Researcher: This site on a MarR family transcriptional regulator sets charged arginines beside small, water-avoiding side chains, so a binder has to reconcile different kinds of chemistry. Our starting point is a helical minibinder of 92 residues.

Target: MSTNESDAPVHWLAPDEEQSWRAYLRMVTAVQVRTAHDLAELGLSEPDYEVLSTLSEHPEGTSTLHEQAAKMGWSRSRLSRHASRMEARELIRRAPDPNDGRGCLLVLTATGWDTLREAAPTHVASVRRHFVDRLTPDELAALHRIAEKLSEAP

Starting binder: MSKEEFVEELIKEAFKAFDEAEEAIDEYFEEVVKKGVSGKIARKYYRKLLRLYRKVLRLYKKSGVENEDFEDTLSEIAQLMAKPLRIVLMFQ

Predicted starting complex, target first:
């Protein structure tokens, strides 16, 4: 029998609810680990790939550091440090922001574009193998609805 | 050394601790790939991340100031801790 530190009664999960919760946790871990492993074989971390792919969605492969950090849910300081490591690997470069003297732009280099082009097919295949292709169309649609529901603030 | 320079040095140490936390997550993932999901592996890396989190707390306290870089670093290590913690809690 489990209790918490408060005197209030605990509304414990029913067995089927607990099974679903544990399955969700195991699924999240297994999928993330497998896709990250496949990227690592290409010499890329998940954040490396996220920066490359999201920059590629912008004209000229360019976004402000501020907008990129916000998109990743990161502090500007964390992204700035990560960007410096990516810059040292010639995947991106910084440029002055002509519209904000205090800010900077992150720009995909030719090497960054080439790296993404080589990695993207493998990453898509990884997502297919470890996630998409293991689900029926109905399951994938249900997951989409579940994800939208749970991503909303309660 | 000025107070500002002292705080900046502590912030650099906090950033280094975060880099170590990221490396620990990479190691956790590699071990899970090799050995599968297990409470023992998750607890090992949760403890390592917790030590790094506590190190940043000590650096922050030592700085004597309120500072966004320390707060963000703590939050970011906590986000990494959640990855093995999910599994640790599953096996309790």

Modeller: Every structure and outcome here is computed rather than measured. A script chooses each round's substitutions and applies them to the best design so far.

Researcher: Binder Tyr28 grazes target Thr29, while binder Glu76 hydrogen-bonds to target Ser75 and rests against Arg78. Is Tyr28→Trp with Glu76→Gly expected to keep, gain or lose binding?

Modeller: It is predicted to lose binding, so we keep the starting design. No reliable bound arrangement emerges. Glycine removes the hydrogen-bonding side chain and may loosen the binder's third helix, though the tryptophan could also contribute.

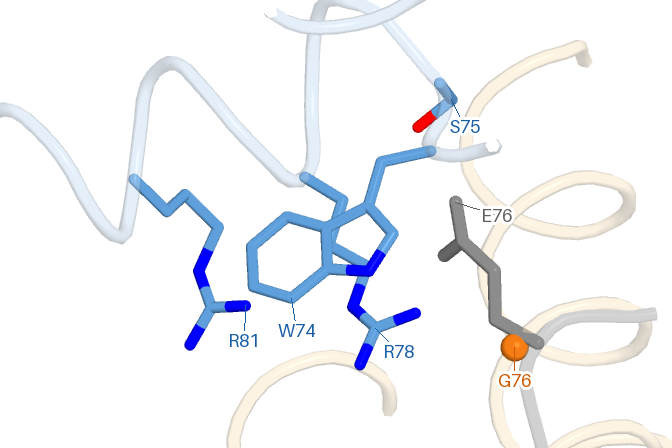
Glu76→Gly beside target Trp74, Ser75, Arg78 and Arg81, with the old side chain gray, the new one orange and target residues blue. Only one of the repeated predictions is pictured each time, with dashes for its possible hydrogen bonds; the discussion ignores those that don't recur across predictions.

Researcher: In that helix, Asp69 brushes target Ser77 and Asp72 lies against target Ser75. Does Asp69→His with Asp72→Thr help or hurt?

Modeller: It hurts in the prediction and is dropped. The binder's placement becomes uncertain, perhaps because it loses negative charge near an arginine-rich surface.

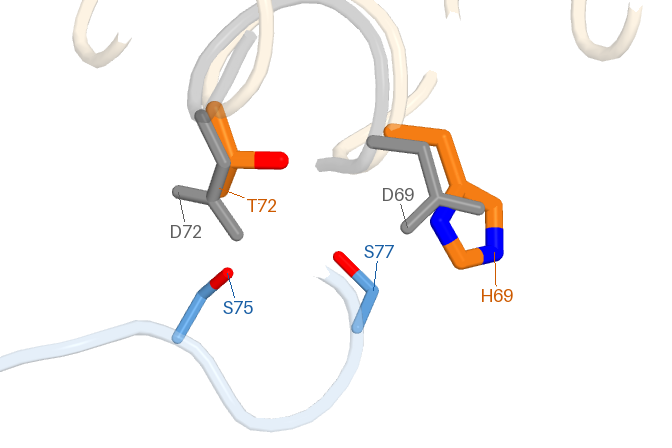
Asp72→Thr and Asp69→His near target Ser75 and Ser77.

Researcher: Binder Val33, in the first helix, meets the target's Val33 and His37. Binder Met90, in the third, contacts target Arg22 through packing and a backbone hydrogen bond. Briefly: Val33→Phe with Met90→Ile, and binding?

Modeller: A large predicted improvement, and both are carried forward. The old contacts remain, while Phe33 adds target Arg34 and Ile90 adds target Leu25, which binder Arg86 relinquishes. Binder Glu30 gains a hydrogen bond to target His37. Fuller nonpolar packing probably helps, but neither substitution can take the credit alone.

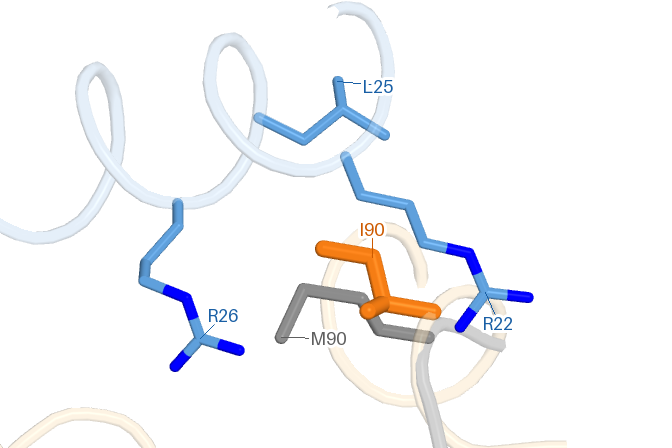
Met90→Ile beside target Arg22, Leu25 and Arg26.

Researcher: Binder Phe15 lies against target Arg81, and Ile90 against target Arg22 and Leu25. If we introduce Phe15→Glu and Ile90→Leu, should we expect improvement?

Modeller: No, expect a steep decline, so neither stays. Glu15 keeps its contact and adds a salt bridge to target Arg81, while Leu90 retains isoleucine's partners. The contacts do not explain the loss, although the aromatic surface or isoleucine's shape may matter.

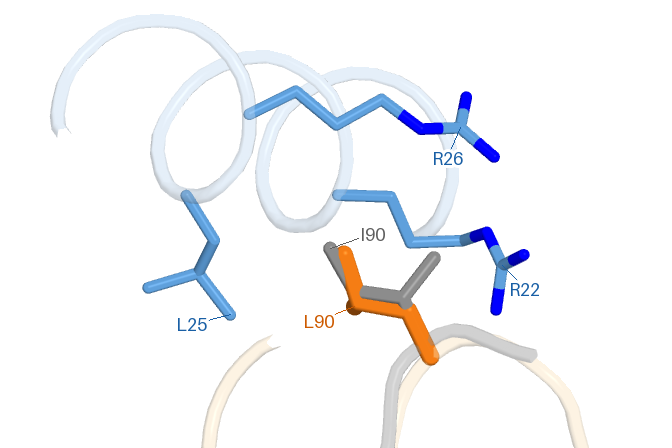
Ile90→Leu beside target Arg22, Leu25 and Arg26.

Researcher: Binder Tyr28 only skims target Thr29, as Phe91 does target Arg22 and Arg26. Would Tyr28→Ala with Phe91→Ile keep, gain or lose binding?

Modeller: A loss is expected, and the pair is set aside. Ala28 has no lasting contact, and Ile91 just grazes target Arg22. Binder Arg86 gains packing and hydrogen bonds, but binder Phe29, Ile87 and Ile90 lose their packing against target Ala36, Thr29 and Arg22, respectively. The peripheral rings may help position their neighbours.

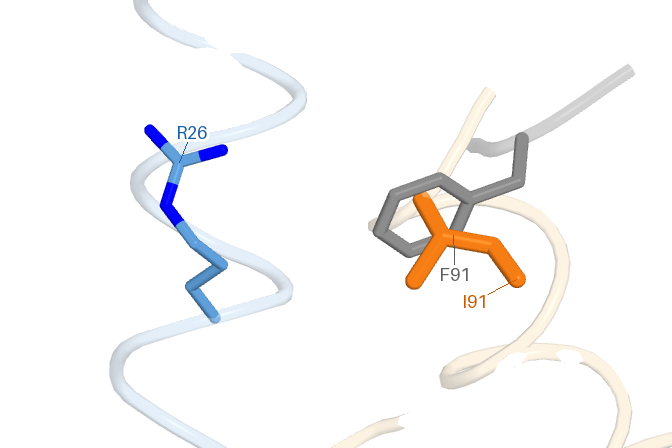
Phe91→Ile near target Arg26.

Researcher: Binder Glu22 forms salt bridges with target Arg78 and Arg85. Phe29 covers target Gln32, Val33 and Ala36, and Ile87 meets target Thr29. Do Glu22→Asp, Phe29→Ile and Ile87→Phe help or hurt?

Modeller: They hurt predicted binding and are discarded. Asp22 scarcely reaches the arginines, and Ile29 keeps only target Val33. Phe87 spreads across target Leu25, Arg26 and Thr29, apparently without making up for the shorter side chains.

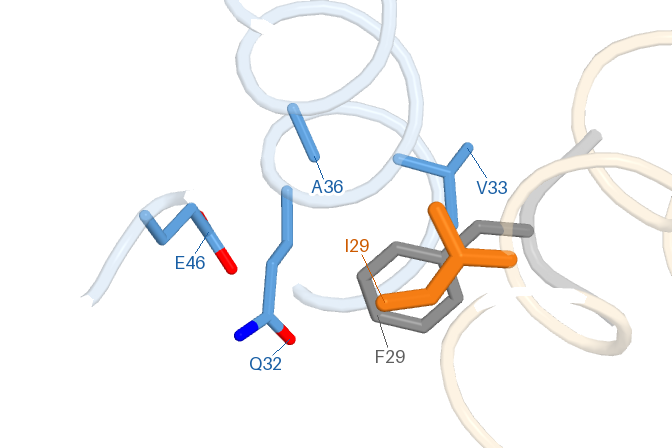
Phe29→Ile with target Gln32, Val33, Ala36 and Glu46.

Researcher: Binder Glu76 currently engages target Ser75 and Arg78 and forms a salt bridge with Arg81. Phe33 covers target Val33, Arg34 and His37, and Ile90 meets target Arg22 and Leu25. What do Phe33→Val, Glu76→Asp and Ile90→Met do to binding?

Modeller: They are predicted to impair it greatly, so none is kept. Binder Val33 loses target Arg34 and Asp76 loses the salt bridge, although Met90 keeps the same partners and binder Gln79 gains a hydrogen bond to target Gly73's backbone. Undoing the earlier successful pair probably accounts for part of the decline.

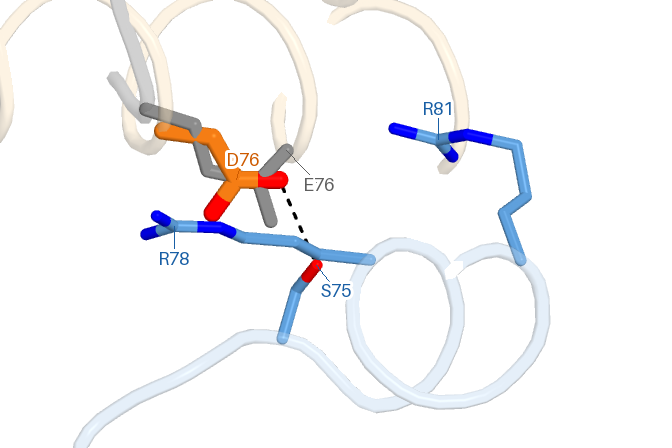
Glu76→Asp beside target Ser75, Arg78 and Arg81.

Researcher: Binder Arg86 lightly touches target Leu25 and Thr29, while Glu22 pairs with target Arg78 and Arg85. Should we expect Glu22→Asp with Arg86→Trp to improve the binder?

Modeller: No, expect a decline, leaving the best design so far unchanged. Trp86 settles against target Leu25, but Asp22 merely brushes target Arg85. Losing the salt bridges plausibly outweighs the added packing.

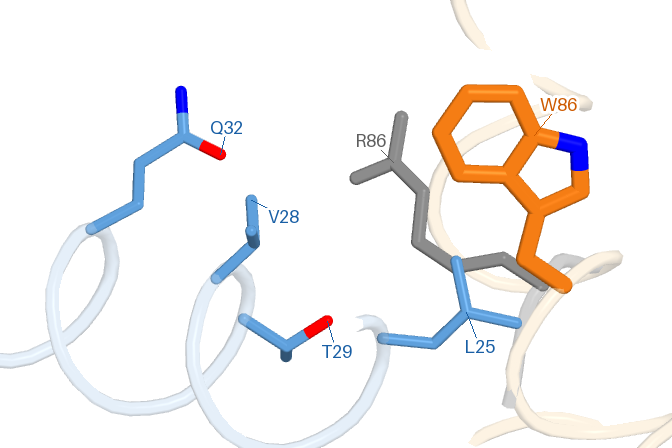
Arg86→Trp with target Leu25, Val28, Thr29 and Gln32.

Researcher: Binder Phe29 sits against target Gln32, Val33 and Ala36, and Val37, in a binder loop, meets target Ala30. Is Phe29→Tyr with Val37→Ile likely to keep, gain or lose binding?

Modeller: A gain is predicted, and both are adopted. Tyr29 preserves the ring's packing and hydrogen-bonds to target Gln32, while Ile37 reaches target Arg26 and Thr29 as well as Ala30. Either small extension could help by adding contact without sacrificing the existing fit.

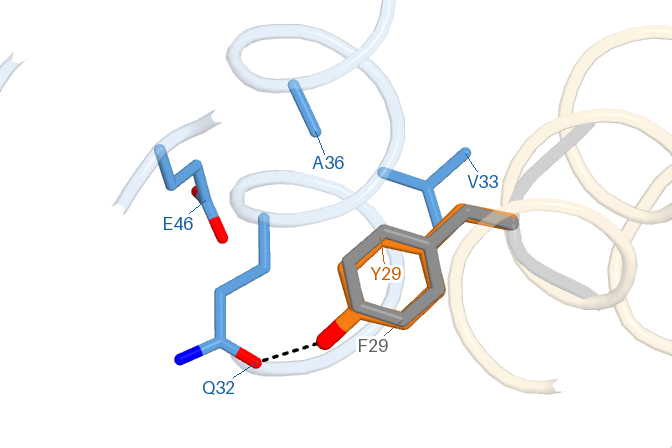
Phe29→Tyr with target Gln32, Val33, Ala36 and Glu46.

Researcher: Binder Phe18 leans on target Arg78, and Tyr29 has that hydrogen bond to target Gln32. Does Phe18→Ser with Tyr29→Trp help or hurt?

Modeller: It hurts badly in the prediction and is dropped. Ser18 only grazes target Arg81, and Trp29 keeps the packing without the hydrogen bond. Aromatic rings can lie along arginine's flat charged group, so removing Phe18 may compound the loss of that bond.

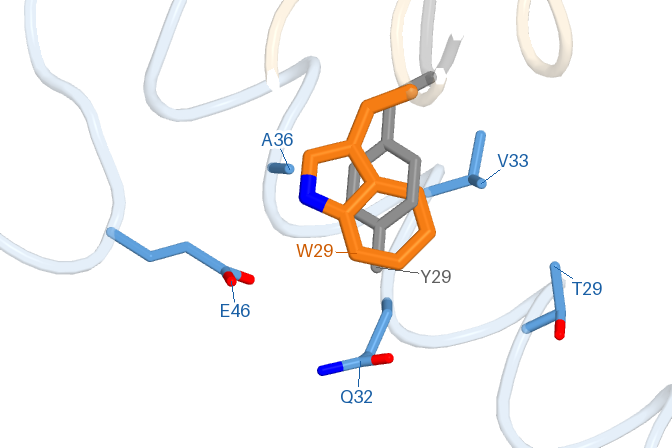
Tyr29→Trp with target Thr29, Gln32, Val33 and Ala36.

Researcher: Binder Phe33 covers target Val33, Arg34 and His37; Glu76 bonds to target Ser75's side chain and backbone; Ile90 holds target Arg22 and Leu25. Briefly: Phe33→Arg, Glu76→Asn and Ile90→Pro, and binding?

Modeller: Predicted binding falls sharply, so none stays. Arg33 hydrogen-bonds to target His37 but loses Arg34, Asn76 loses the backbone bond, and Pro90 has no stable contact. Nearby packing shifts, and binder Glu22 loses its salt bridge to target Arg78. Proline may distort the helix end, though its effect is not isolated.

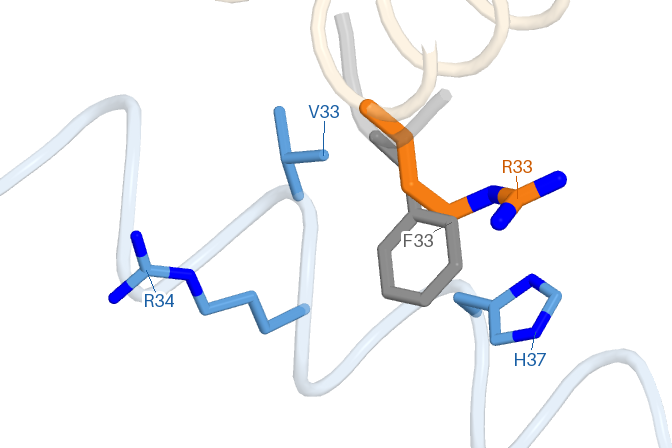
Phe33→Arg beside target Val33, Arg34 and His37.

Researcher: Binder Ile25, Ser63 and Ile77, in the first, second and third helices, make no consistent target contact. If we introduce Ile25→Val, Ser63→Ala and Ile77→Ser, should we expect improvement?

Modeller: Yes, improvement is expected, and all three are carried forward. The new residues also lack steady target contacts, and binder Tyr29 loses its packing against target Ala36. The contacts leave this gain unexplained; an adjustment within the binder is possible.

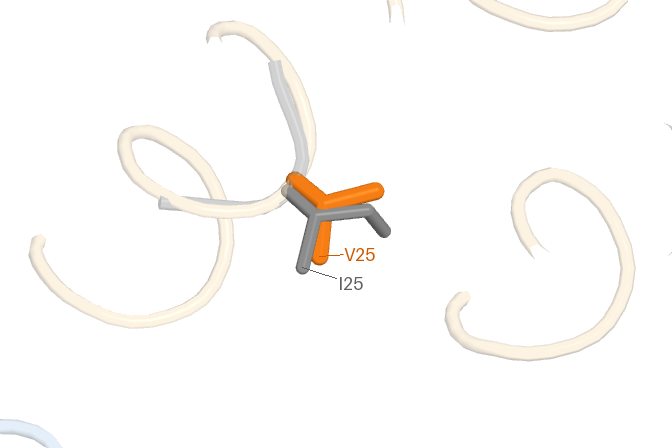
Ile25→Val, with no target residue close enough to draw.

Researcher: Binder Leu49, in the second helix, and Ala78, in the third, also lack lasting target contacts. Would Leu49→Ala with Ala78→Arg keep, gain or lose binding?

Modeller: A heavy loss is predicted, and both are rejected. The binder cannot be placed reliably. Removing a nonpolar side chain while inserting a bulky charge may disturb its fold.

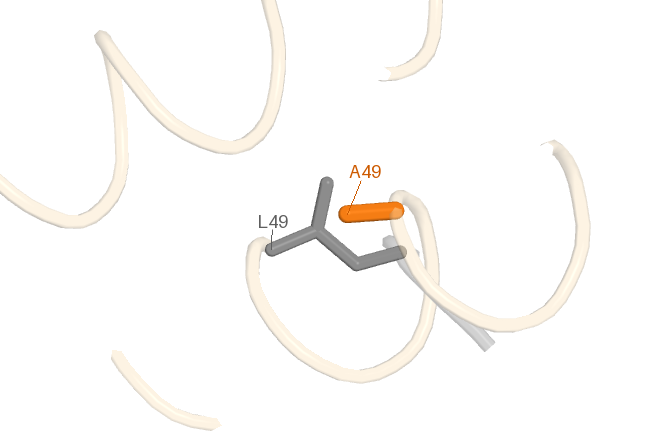
Leu49→Ala laid onto the earlier design's pose, with no target residue close enough to draw.

Researcher: Binder Glu22 bridges target Arg78 and Arg85, Glu30 hydrogen-bonds to target His37, and Leu80 skims target Arg78. Do Glu22→Asp, Glu30→Ala and Leu80→Tyr help or hurt?

Modeller: They hurt modelled binding severely and are not kept. With no dependable arrangement, the new contacts are unknown. Shortening one acid and removing another may weaken the first helix's attachment.

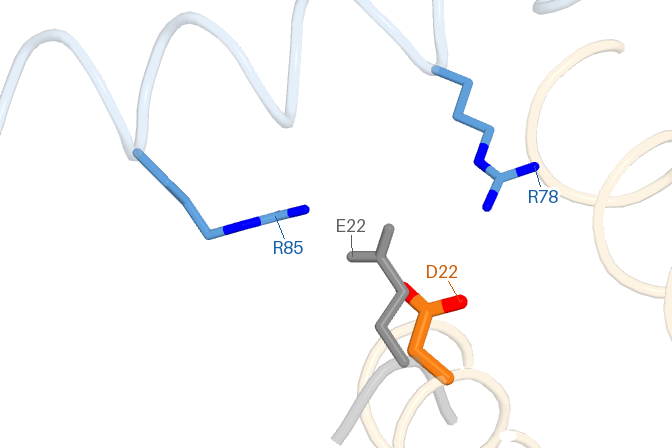
Glu22→Asp near target Arg78 and Arg85.

Researcher: From those same arginine contacts, what does Glu22→Asp with Leu80→Phe do to binding?

Modeller: It is expected to impair it greatly, so the best design so far stands. Phe80 rests against target Arg78, but Asp22 bridges only to target Arg85. Glutamate's extra length seems useful for reaching both arginines.

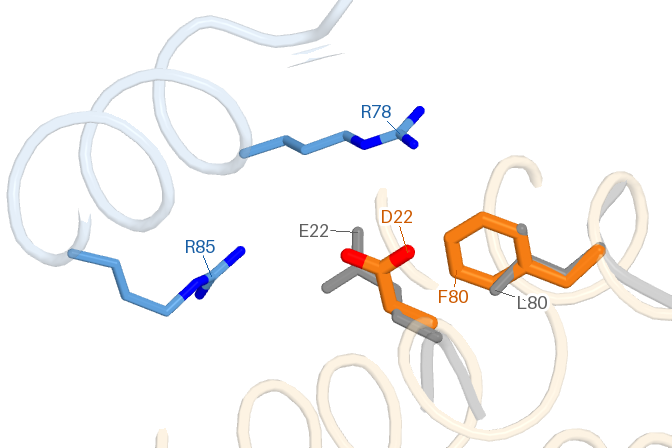
Glu22→Asp and Leu80→Phe beside target Arg78 and Arg85.

Researcher: Binder Glu76 engages target Ser75 and Arg78, Ile87 meets target Thr29, and Leu89 has no regular target partner. Should Glu76→Leu, Ile87→Thr and Leu89→Met improve the binder?

Modeller: No, expect a large decline, and all are discarded. Leu76 still meets target Arg78, but its side chain cannot hydrogen-bond. Thr87 hardly reaches target Thr29, and Met89 stays unengaged. Despite new contacts elsewhere, binder Phe18, Phe33 and Ile37 lose some packing, suggesting a less favorable seating.

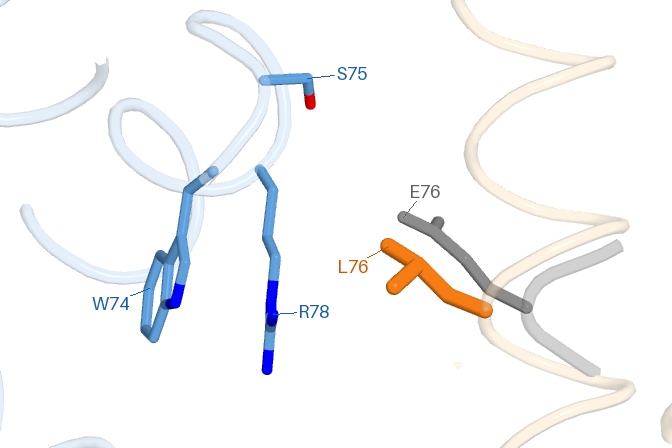
Glu76→Leu beside target Trp74, Ser75 and Arg78.

Researcher: Binder Val32 sits against target Val33, and Asp69 brushes target Ser77. Is Val32→Ile with Asp69→Ala expected to keep, gain or lose binding?

Modeller: It is expected to lose a great deal, and neither is retained. No trustworthy placement emerges. Crowding at position 32 or lost charge at 69 could be responsible, and the latter would also fit the earlier histidine variant.

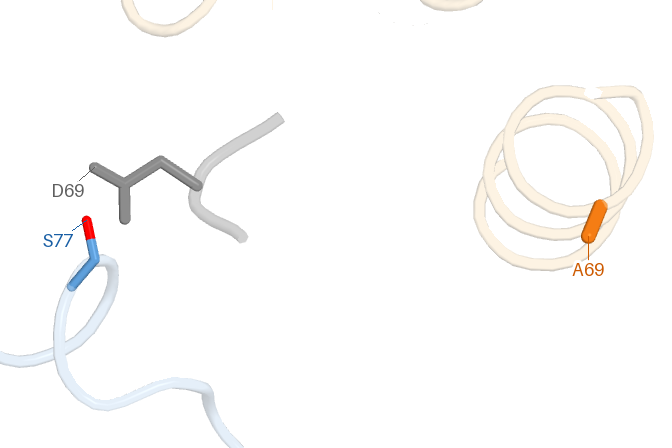
Asp69→Ala laid onto the earlier design's pose, near target Ser77.

Researcher: Which design comes out best overall?

Modeller: This one: MSKEEFVEELIKEAFKAFDEAEEAVDEYYEEVFKKGISGKIARKYYRKLLRLYRKVLRLYKKAGVENEDFEDTLSESAQLMAKPLRIVLIFQ

It carries Ile25→Val, Phe29→Tyr, Val33→Phe, Val37→Ile, Ser63→Ala, Ile77→Ser and Met90→Ile. Its interface is confidently modelled, and its predicted binding is far better than the starting design's.

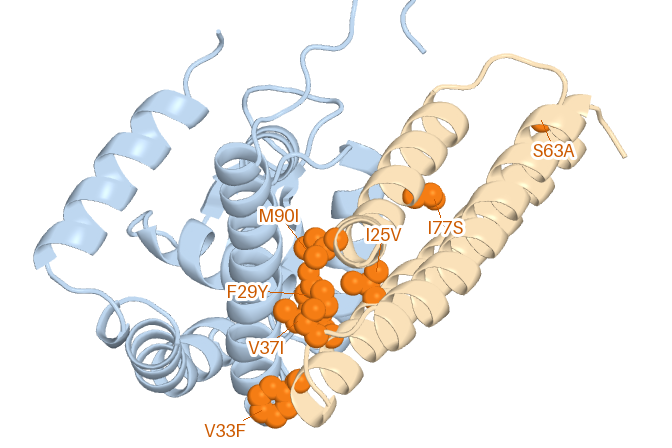
The whole final complex, with the target pale blue, the binder pale orange and side chains that differ from the start as orange spheres.

Researcher: What does this target want from a binder?

Modeller: The predictions favor rings and acids against its arginines: binder Phe15 and Phe18 on target Arg81 and Arg78, Asp19 paired with target Arg85, and the longer Glu22 spanning target Arg78 and Arg85. Around target Ser75, they favor a hydrogen-bonding glutamate at binder position 76, with aspartates at 69 and 72.

Along the target helix from Arg22 to His37, they favor nonpolar packing from binder Val32, Phe33, Ile37, Ile87 and Ile90, with Arg86 against target Leu25. Binder Tyr29 and Glu30 add hydrogen bonds to target Gln32 and His37.

Because substitutions come in groups, these individual preferences remain inferences. The predictions argue against shortening or neutralizing the acids, stripping the rings, putting glycine or proline into the third helix, or assuming that a residue away from the interface is free to change.